# A minibinder against D,D-heptose 1,7-bisphosphate phosphatase

A tryptophan on a helix, beside a β-strand, marks this site on an actinomycete D,D-heptose 1,7-bisphosphate phosphatase. The binder has 74 residues. Every structure and outcome here reflects a computed view of the interface, and none comes from the laboratory.

Target sequence: MSPVKAVLFDRDGTLVHDVPYNADPDRVHPVEGAREALALLRARGIRTGVVTNQSGVARGLLTDTDVRRVNHRVDELLGPFDVFAVCPHGPDDGCHCRKPQPGMVLWAAGRICTNPADLVVIGDIGADVEAARRAGAHGILVPNGQTRPEETADADHVAPDLLTAVRAVLDGPPKGRVLADERPIQEAYTADSGQGRDA

Starting binder: MLLASREKETKSGEEVRLTLMLDDDDDDDDEDVLTITAELAAGRIFRYTIVSPKNDDLREAARRMIRYSLLLYQ

This is the structural model for those sequences.
């Protein structure tokens, strides 16, 4: 099996704490372990990118500029990322990009000159890992307080936290359902507003 | 600027034309903005824009983006 060439991350609830419809760069806060996780990948020459559903744009709650400002802050804190893919659509817009549709994973893969089979997508909900599967990429679920139990049960690969998922990636494509069980207690996240889940 | 283009016929016989364009208006120092457009029968159009640092051979990236997009229009 080929080594992993790149990791695409969900943004909200995976790299940074979820703030629904966030337009404020000062409210961007990396999750525990995120800085170390990205540094480990880059030390191994593994490329990084972000794939994010931002339905706030379709809902009129965010502008494209708001999304870019927040993504820029993510890049300052955790970058440099090789690509940002944003879906601005709502769930009923029929697009190819809103996860679990595979469009963003496919286009990010192409943009960074990487075969989808050499990618891992890491996210916090079922839509993230399903987008990976549909694209022919690997997927790892890192659950948080918003992840449904059935999403965790259904995912091919589950890690207790971001750093554990990334450490497993360093050894090649994920193997086994539960990746490394070093962390006995999973950090819980709660969405403040109870909004629909954008990954 | 046009980077790549491809036509394909789907299994149902529908023609799809995929085009990848570099956004000339976003000539800033640090980023490339690429738009992929899928034109289907009856005037249906899908567009998607992706942003990245200037760090790869854009023509190779464009060829891959077009090729992988064909999976969306089987």
């Amino acid at each position: 099996m080929s080594p992993v060439k790149a990791v695409l991350f969900d943004r909200d609830g995976t790299l940074v704490h979820d703030v629904p419809y966030n337009a404020d760069p000062d409210r961007v806060h990396p999750v525990e372990g995120a800085r170390e996780a990205l540094a480990l990948l880059r030390a191994r020459g593994i490329r990084t990118g972000v794939v994010t559903n931002q339905s706030g744009v379709a809902r009129g709650l965010l502008t494209d500029t708001d999304v870019r400002r927040v993504n820029h802050r993510v890049d300052e804190l955790l970058g440099p990322f090789d690509v940002f893919a944003v879906c601005p659509h709502g769930p009923d817009d029929g697009c190819h990009c809103r996860k679990p549709q595979p469009g963003m994973v496919l286009w990010a893969a192409g943009r960074i000159c990487t075969n989808p089979a050499d990618l891992v997508v890491i996210g916090d909900i079922g839509a993230d890992v399903e987008a990976a599967r549909r694209a022919g990429a690997h997927g790892i679920l890192v659950p948080n307080g918003q992840t449904r139990p059935e999403e965790t049960a259904d995912a091919d690969h589950v890690a207790p936290d971001l750093l554990t998922a990334v450490r497993a990636v360093l050894d090649g494509p994920p193997k086994g359902r539960v990746l490394a069980d070093e962390r006995p207690i999973q950090e819980a996240y709660t969405a403040d507003s109870g909004q629909g889940r954008d990954a | 600027m046009l980077l790549a283009s491809r036509e394909k016929e789907t299994k149902s016989g529908e023609e799809v034309r995929l085009t990848l364009m570099l956004d000339d208006d976003d000539d800033d120092d640090d980023e490339d903005v690429l738009t992929i457009t899928a034109e289907l029968a009856a005037g249906r159009i899908f567009r998607y824009t992706i942003v990245s640092p200037k760090n790869d051979d854009l023509r190779e990236a464009a060829r891959r983006m077009i090729r992988y997009s064909l999976l969306l229009y089987q």

At the start, the binder's fourth strand pairs with the target at Phe84, while its helix lies across the target's Leu106, Trp107, Gly110 and Arg111. Each round applies its substitutions together to the running best, initially this starting design.

## The binder helix and neighbouring strands

In round 1, if p.Leu34Lys + p.Met65Asp + p.Ser69Leu is engineered into the binder, the target is predicted to find it a much looser partner. No reliable pose emerges. In the starting design, Leu34 grazes the target's Arg111, Met65 packs against its Gly110 and Arg111, and Ser69 hydrogen-bonds to its Trp107. Leucine cannot make that bond, and the new charges may suit the packed surface poorly.

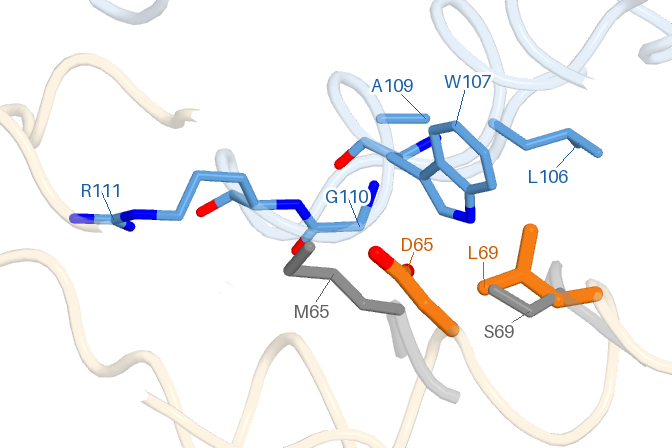
Binder p.Met65Asp + p.Ser69Leu on the earlier pose near target Trp107, Gly110 and Arg111, with old side chains gray, new ones orange and target residues blue. Dashes in these pictures mark polar contacts in a single prediction; the description keeps to bonds found in a majority of the models.

In round 2, the p.Leu34Phe + p.Phe46Leu + p.Ala61Gln variant sharply reduces predicted binding, and its placement is uncertain. Binder Leu34 and Ala61 both lie by the target's Arg111, where larger side chains may not fit. Leucine also removes the ring with which binder Phe46 meets target His96.

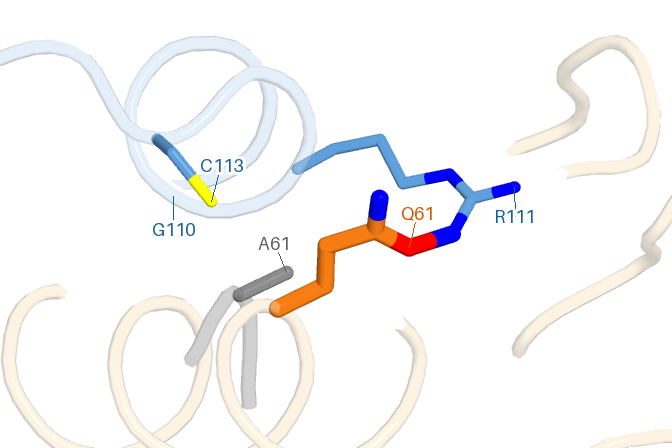
Binder p.Ala61Gln with target Gly110, Arg111 and Cys113.

## The strand edge and adjoining target loop

In round 3, grafting p.Arg47Lys + p.Tyr48Ala + p.Val51Thr onto the running best improves its predicted grip, and all three are carried forward. Binder Tyr48 packs against target Ala85, Val86, Cys97, Met104 and Trp107 and hydrogen-bonds to the Val86 backbone, whereas alanine keeps only the Trp107 contact. Binder Lys47 gains a backbone hydrogen bond to target His89, and Thr51 preserves the pairing with target Phe84.

Binder Phe46 also shifts from the target's His96 to its His89, Asp93 and Gly94, while Ile50 and Ser52 leave target Val83. Removing the bulky tyrosine may let the strand settle against this loop, although no substitution is tested alone.

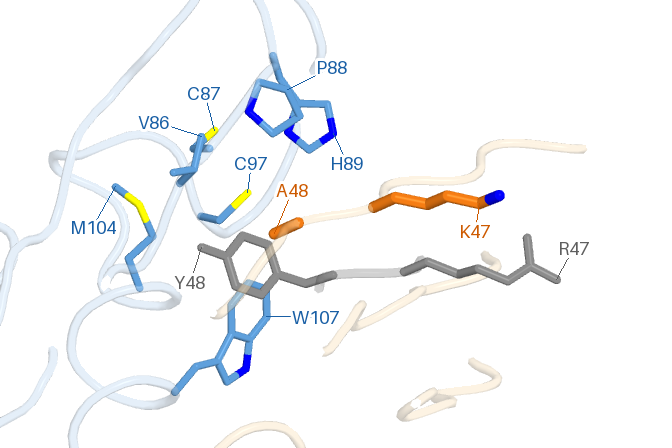
Binder p.Tyr48Ala + p.Arg47Lys with target Val86, His89, Cys97, Met104 and Trp107.

In round 4, with p.Asp29Pro + p.Asp32Ala + p.Phe46His built in, the binder is expected to be a far weaker partner. The complex has no dependable pose. Binder Phe46 rests on the target's His89, Asp93, Gly94 and Cys95, which a smaller, more polar ring may cover less well. Alanine at binder position 32 removes a negative charge near target Arg111, while proline stiffens a binder loop at a position with no steady contact.

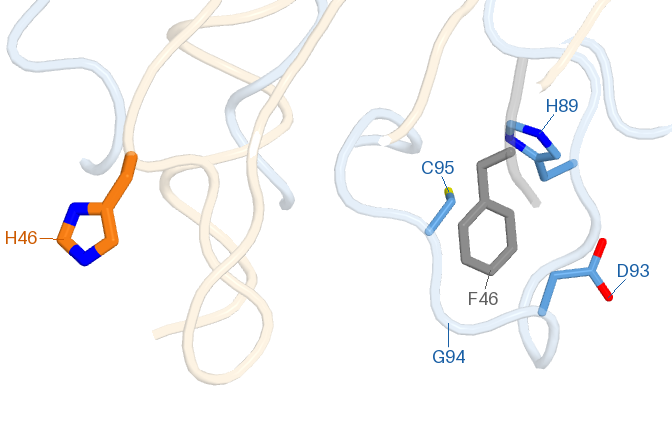
Binder p.Phe46His on the earlier pose, with target His89, Asp93, Gly94 and Cys95.

In round 5, the p.Ile36Met + p.Phe46Glu + p.Thr51Gly variant greatly reduces computed binding and cannot be placed with confidence. Glutamate replaces the ring with a negative charge near the target's Asp93. Glycine can still form backbone bonds, but its flexibility may weaken the pairing with target Phe84. Methionine replaces the branched side chain with which binder Ile36 meets target Trp107.

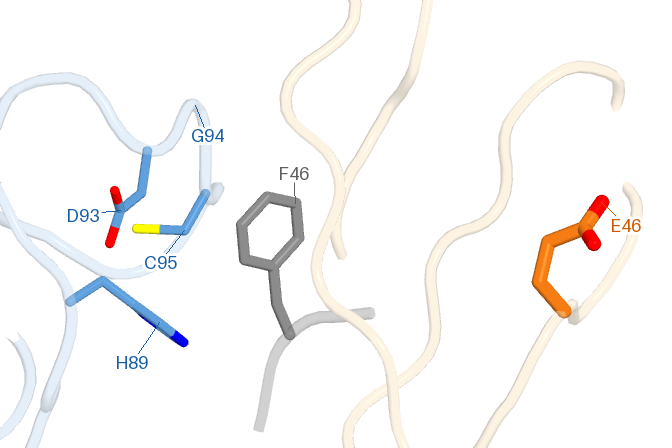
Binder p.Phe46Glu on the earlier pose, with target His89, Asp93, Gly94 and Cys95.

## Packing around the target helix

In round 6, grafting p.Arg64His + p.Leu72Asn + p.Tyr73Ser onto the running best greatly loosens its predicted grip. Binder Leu72 packs against target His96, Pro102, Gly103, Leu106 and Trp107, but asparagine retains only Leu106. Binder Ser73 loses target His96, and His64 keeps target Gly110 but loses Cys113. Elsewhere, binder Glu60 leaves target Cys113, and Tyr68 loses its bond to the target's Thr114 backbone. The shorter side chains appear to leave this largely nonpolar surface poorly covered.

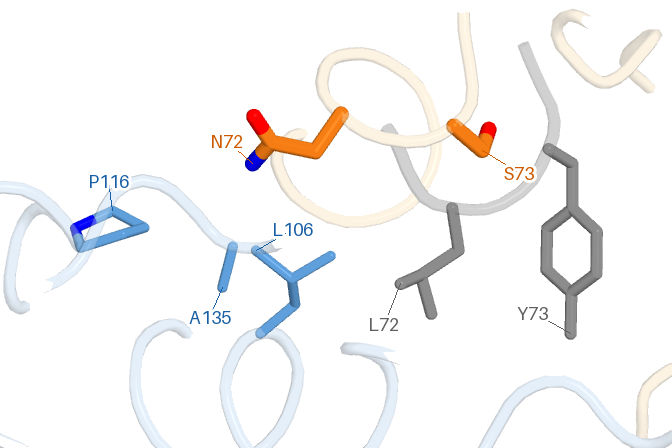
Binder p.Leu72Asn + p.Tyr73Ser, with the old binder overlaid on the new pose, near target Leu106 and Pro116.

In round 7, if p.Lys47Ser + p.Ile50Tyr + p.Tyr68Ser is introduced, the target is predicted to hold the binder far more loosely. No convincing pose remains. Binder Ile50 fits among target Ala85, Trp107 and Arg111, where tyrosine may be too large. Serine is probably too short to replace binder Tyr68, which covers target Leu106, Ala109, Gly110 and Pro116 and bonds to the Thr114 backbone. The bond from binder Lys47 to target His89 uses the main chain, so serine could in principle keep it.

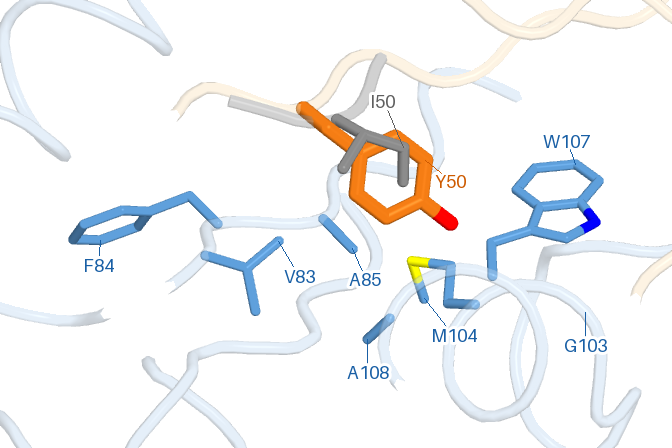
Binder p.Ile50Tyr with target Val83, Ala85, Trp107 and Ala108.

In round 8, the p.Thr49Ser + p.Ala61Val + p.Tyr73Ala variant markedly reduces predicted binding. Binder Ser49 keeps the backbone pairing with target Val86, and Val61 still packs on target Arg111. Binder Ala73 loses target His96 and Glu60 loses target Cys113, while Leu71 gains target Leu106. These modest shifts do not fully explain so large a drop. The missing ring, crowding by valine and serine's weaker strand preference may all contribute.

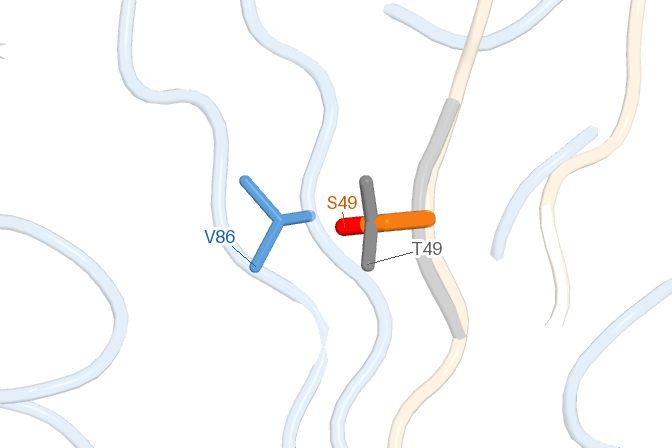
Binder p.Thr49Ser with target Val86.

## Along the paired strands

In round 9, grafting p.Phe46Leu + p.Thr51Pro + p.Leu58Gln onto the running best severely loosens its modelled grip, leaving the pose unresolved. Proline lacks an amide hydrogen and distorts strands, so it probably disrupts the pairing with target Phe84. Leucine again removes the ring that lies on the target's His89 loop. Binder Leu58 only brushes target Arg111, so its contacts say little about glutamine's effect.

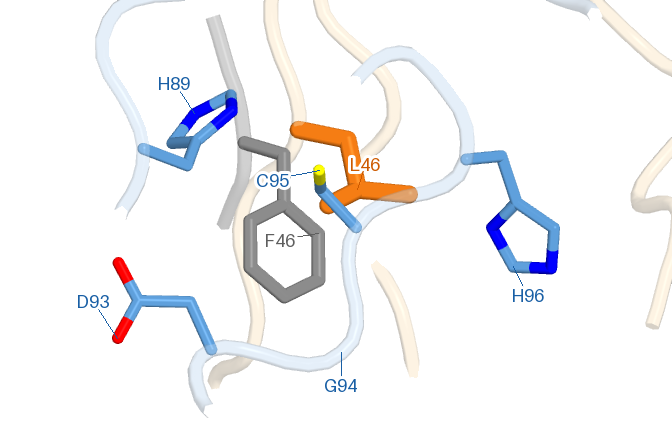
Binder p.Phe46Leu on the earlier pose, with target His89, Asp93, Gly94, Cys95 and His96.

In round 10, a binder carrying p.Leu34Arg + p.Phe46Lys + p.Ala48Trp is expected to be a much looser partner, and it finds no trustworthy pose. Tryptophan restores bulk where binder Ala48 meets target Trp107, possibly pushing the strands apart. Lysine offers the target's His89 loop no flat ring, and the new arginine brings a like charge near target Arg111.

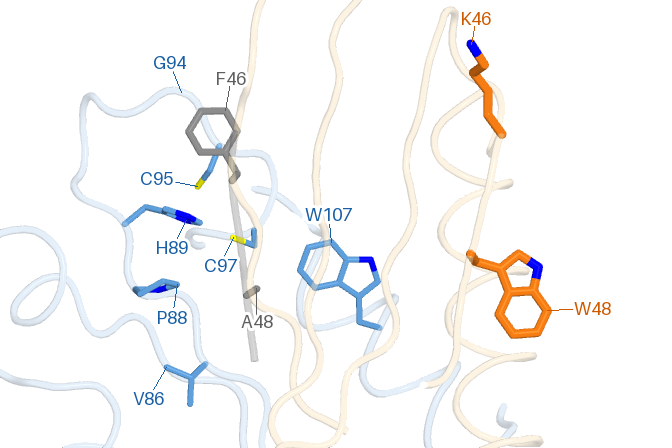
Binder p.Phe46Lys + p.Ala48Trp on the earlier pose, with target Val86, Pro88, His89 and Trp107.

## The region around target Arg111 and Cys113

In round 11, the p.Glu60Val + p.Arg64Ile + p.Tyr73Glu variant steeply reduces predicted binding and has no settled placement. Binder Glu60 and Arg64 both reach target Cys113, and Arg64 also meets target Gly110. Their β-branched replacements are shorter and less suited to a helix. Glutamate also removes the ring that binder Tyr73 sets against target His96.

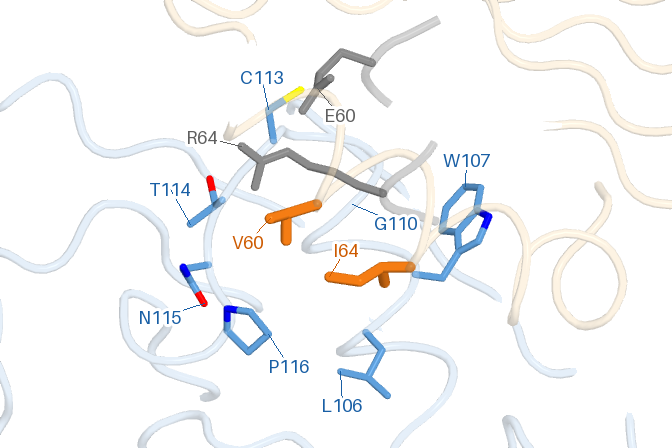
Binder p.Arg64Ile + p.Glu60Val with target Gly110, Cys113, Thr114 and Asn115.

In round 12, grafting p.Lys8Ile + p.Ala48Gly + p.Ala61Gly onto the running best improves its predicted grip, and this variant becomes the running best. Binder position 8 makes no steady contact before or after. Where the alanines pack on target Trp107 and Arg111, Gly48 only skims the target's Val86, Pro88 and Trp107, and Gly61 its Gly110, Arg111 and Cys113.

Binder Asn55 gains a hydrogen bond to target Arg111, and Asp57 gains a salt bridge with target Arg47 and packing on Cys113. Binder Ile50 loses target Ala85, and Leu72 loses target Trp107. Removing the methyl groups may allow a fit that brings the polar groups together, although the substitutions cannot be credited separately.

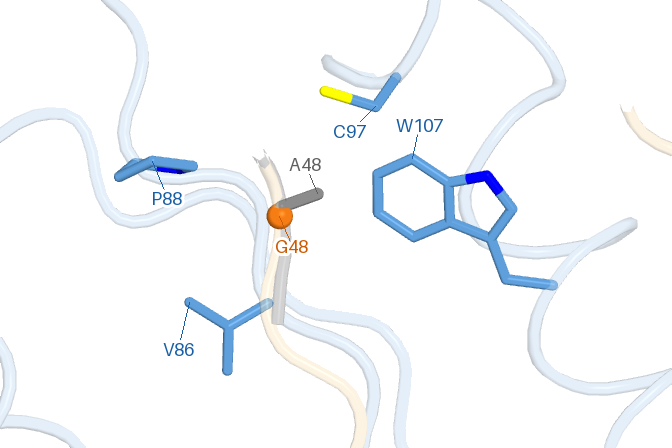
Binder p.Ala48Gly with target Val86, Pro88, Cys97 and Trp107.

In round 13, if p.Ile50His + p.Ser52Ala + p.Tyr73Glu is engineered in, the target is predicted to find the binder a far looser partner. The pose is again indeterminate. Alanine lacks the hydroxyl with which binder Ser52 can bond to target Arg111. Histidine puts a polar ring where binder Ile50 packs against target Trp107 and Arg111, and glutamate forfeits the aromatic contact with target His96.

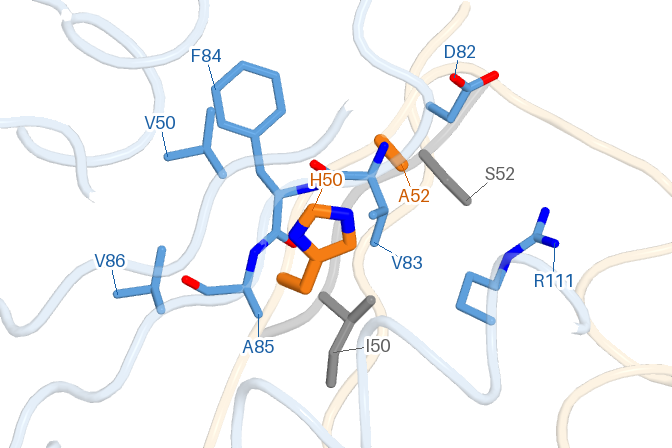
Binder p.Ile50His + p.Ser52Ala on the earlier pose, with target Val83, Phe84, Ala85 and Arg111.

In round 14, the p.Asp32Asn + p.Ser52Val + p.Leu58Thr variant strongly reduces computed binding. Binder Val52 packs on target Val83 and Arg111 but cannot make serine's hydrogen bond. Binder Asn32 loses the faint contact with target Arg111, which Thr58 retains. That arginine also loses packing from binder Ile50 and the backbone bond from Pro53, and the salt bridge between binder Asp57 and target Arg47 disappears. The added nonpolar contact seems a poor exchange for this polar network.

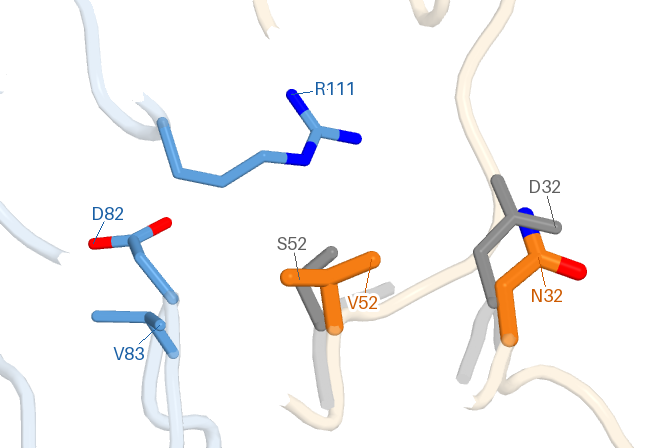
Binder p.Ser52Val + p.Asp32Asn with target Asp82, Val83 and Arg111.

## The strands facing target His89 and Trp107

In round 15, grafting p.Ile36Val + p.Phe46Tyr + p.Thr49Val onto the running best leaves its predicted grip essentially unchanged, and the substitutions are not kept. Binder Val36 still meets target Trp107, and Val49 still pairs with target Val86. Tyr46 preserves the ring's contacts and adds a hydrogen bond to the target's Asp93 backbone. Binder Ile50 gains target Ala85, and Leu71 gains target Leu106. The conserved side-chain shapes may explain the tolerance, but the extra contacts bring no clear benefit.

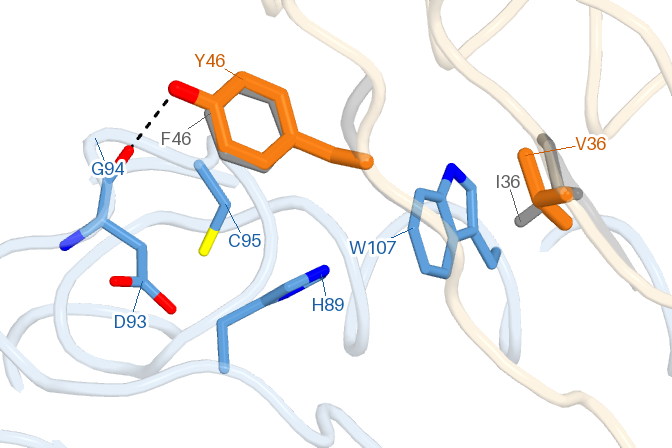
Binder p.Phe46Tyr + p.Ile36Val with target His89, Asp93, Gly94, Cys95 and Trp107.

## What this target wants from a binder

The best design comes from round 12 and differs from the start by p.Lys8Ile + p.Arg47Lys + p.Tyr48Gly + p.Val51Thr + p.Ala61Gly. It has a confidently modelled interface and is predicted to bind far better than the starting design.

Best binder: MLLASREIETKSGEEVRLTLMLDDDDDDDDEDVLTITAELAAGRIFKGTITSPKNDDLREGARRMIRYSLLLYQ

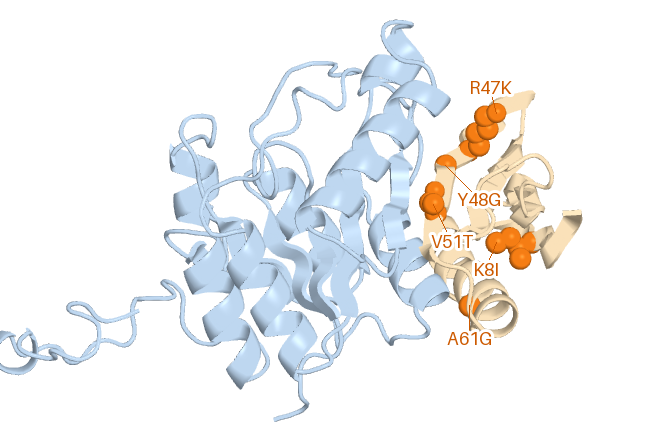
The whole final complex, with the target pale blue, the binder pale orange and side chains that differ from the start as orange spheres.

Because substitutions come in groups, preferences at single positions are inferences. The predictions favor a binder strand that pairs with target Val86 and Phe84 through β-branched residues at positions 49 and 51, with phenylalanine or tyrosine at 46 against the target's His89 loop. They favor very small residues at binder positions 48 and 61, and branched nonpolar ones at 36 and 50 against target Trp107.

On the binder helix, the favored designs keep Arg64, Met65, Tyr68, Leu72 and Tyr73 for packing, with Ser69 bonded to target Trp107. Binder Ser52, Asn55 and the Pro53 backbone supply hydrogen bonds to target Arg111, and Asp57 pairs with target Arg47.

The predictions disfavor variants with bulk at binder positions 48 or 61, rings at 50, glycine or proline at 51, or charge at 46. They also argue against removing the hydroxyl at 52 or shortening the large side chains of the helix.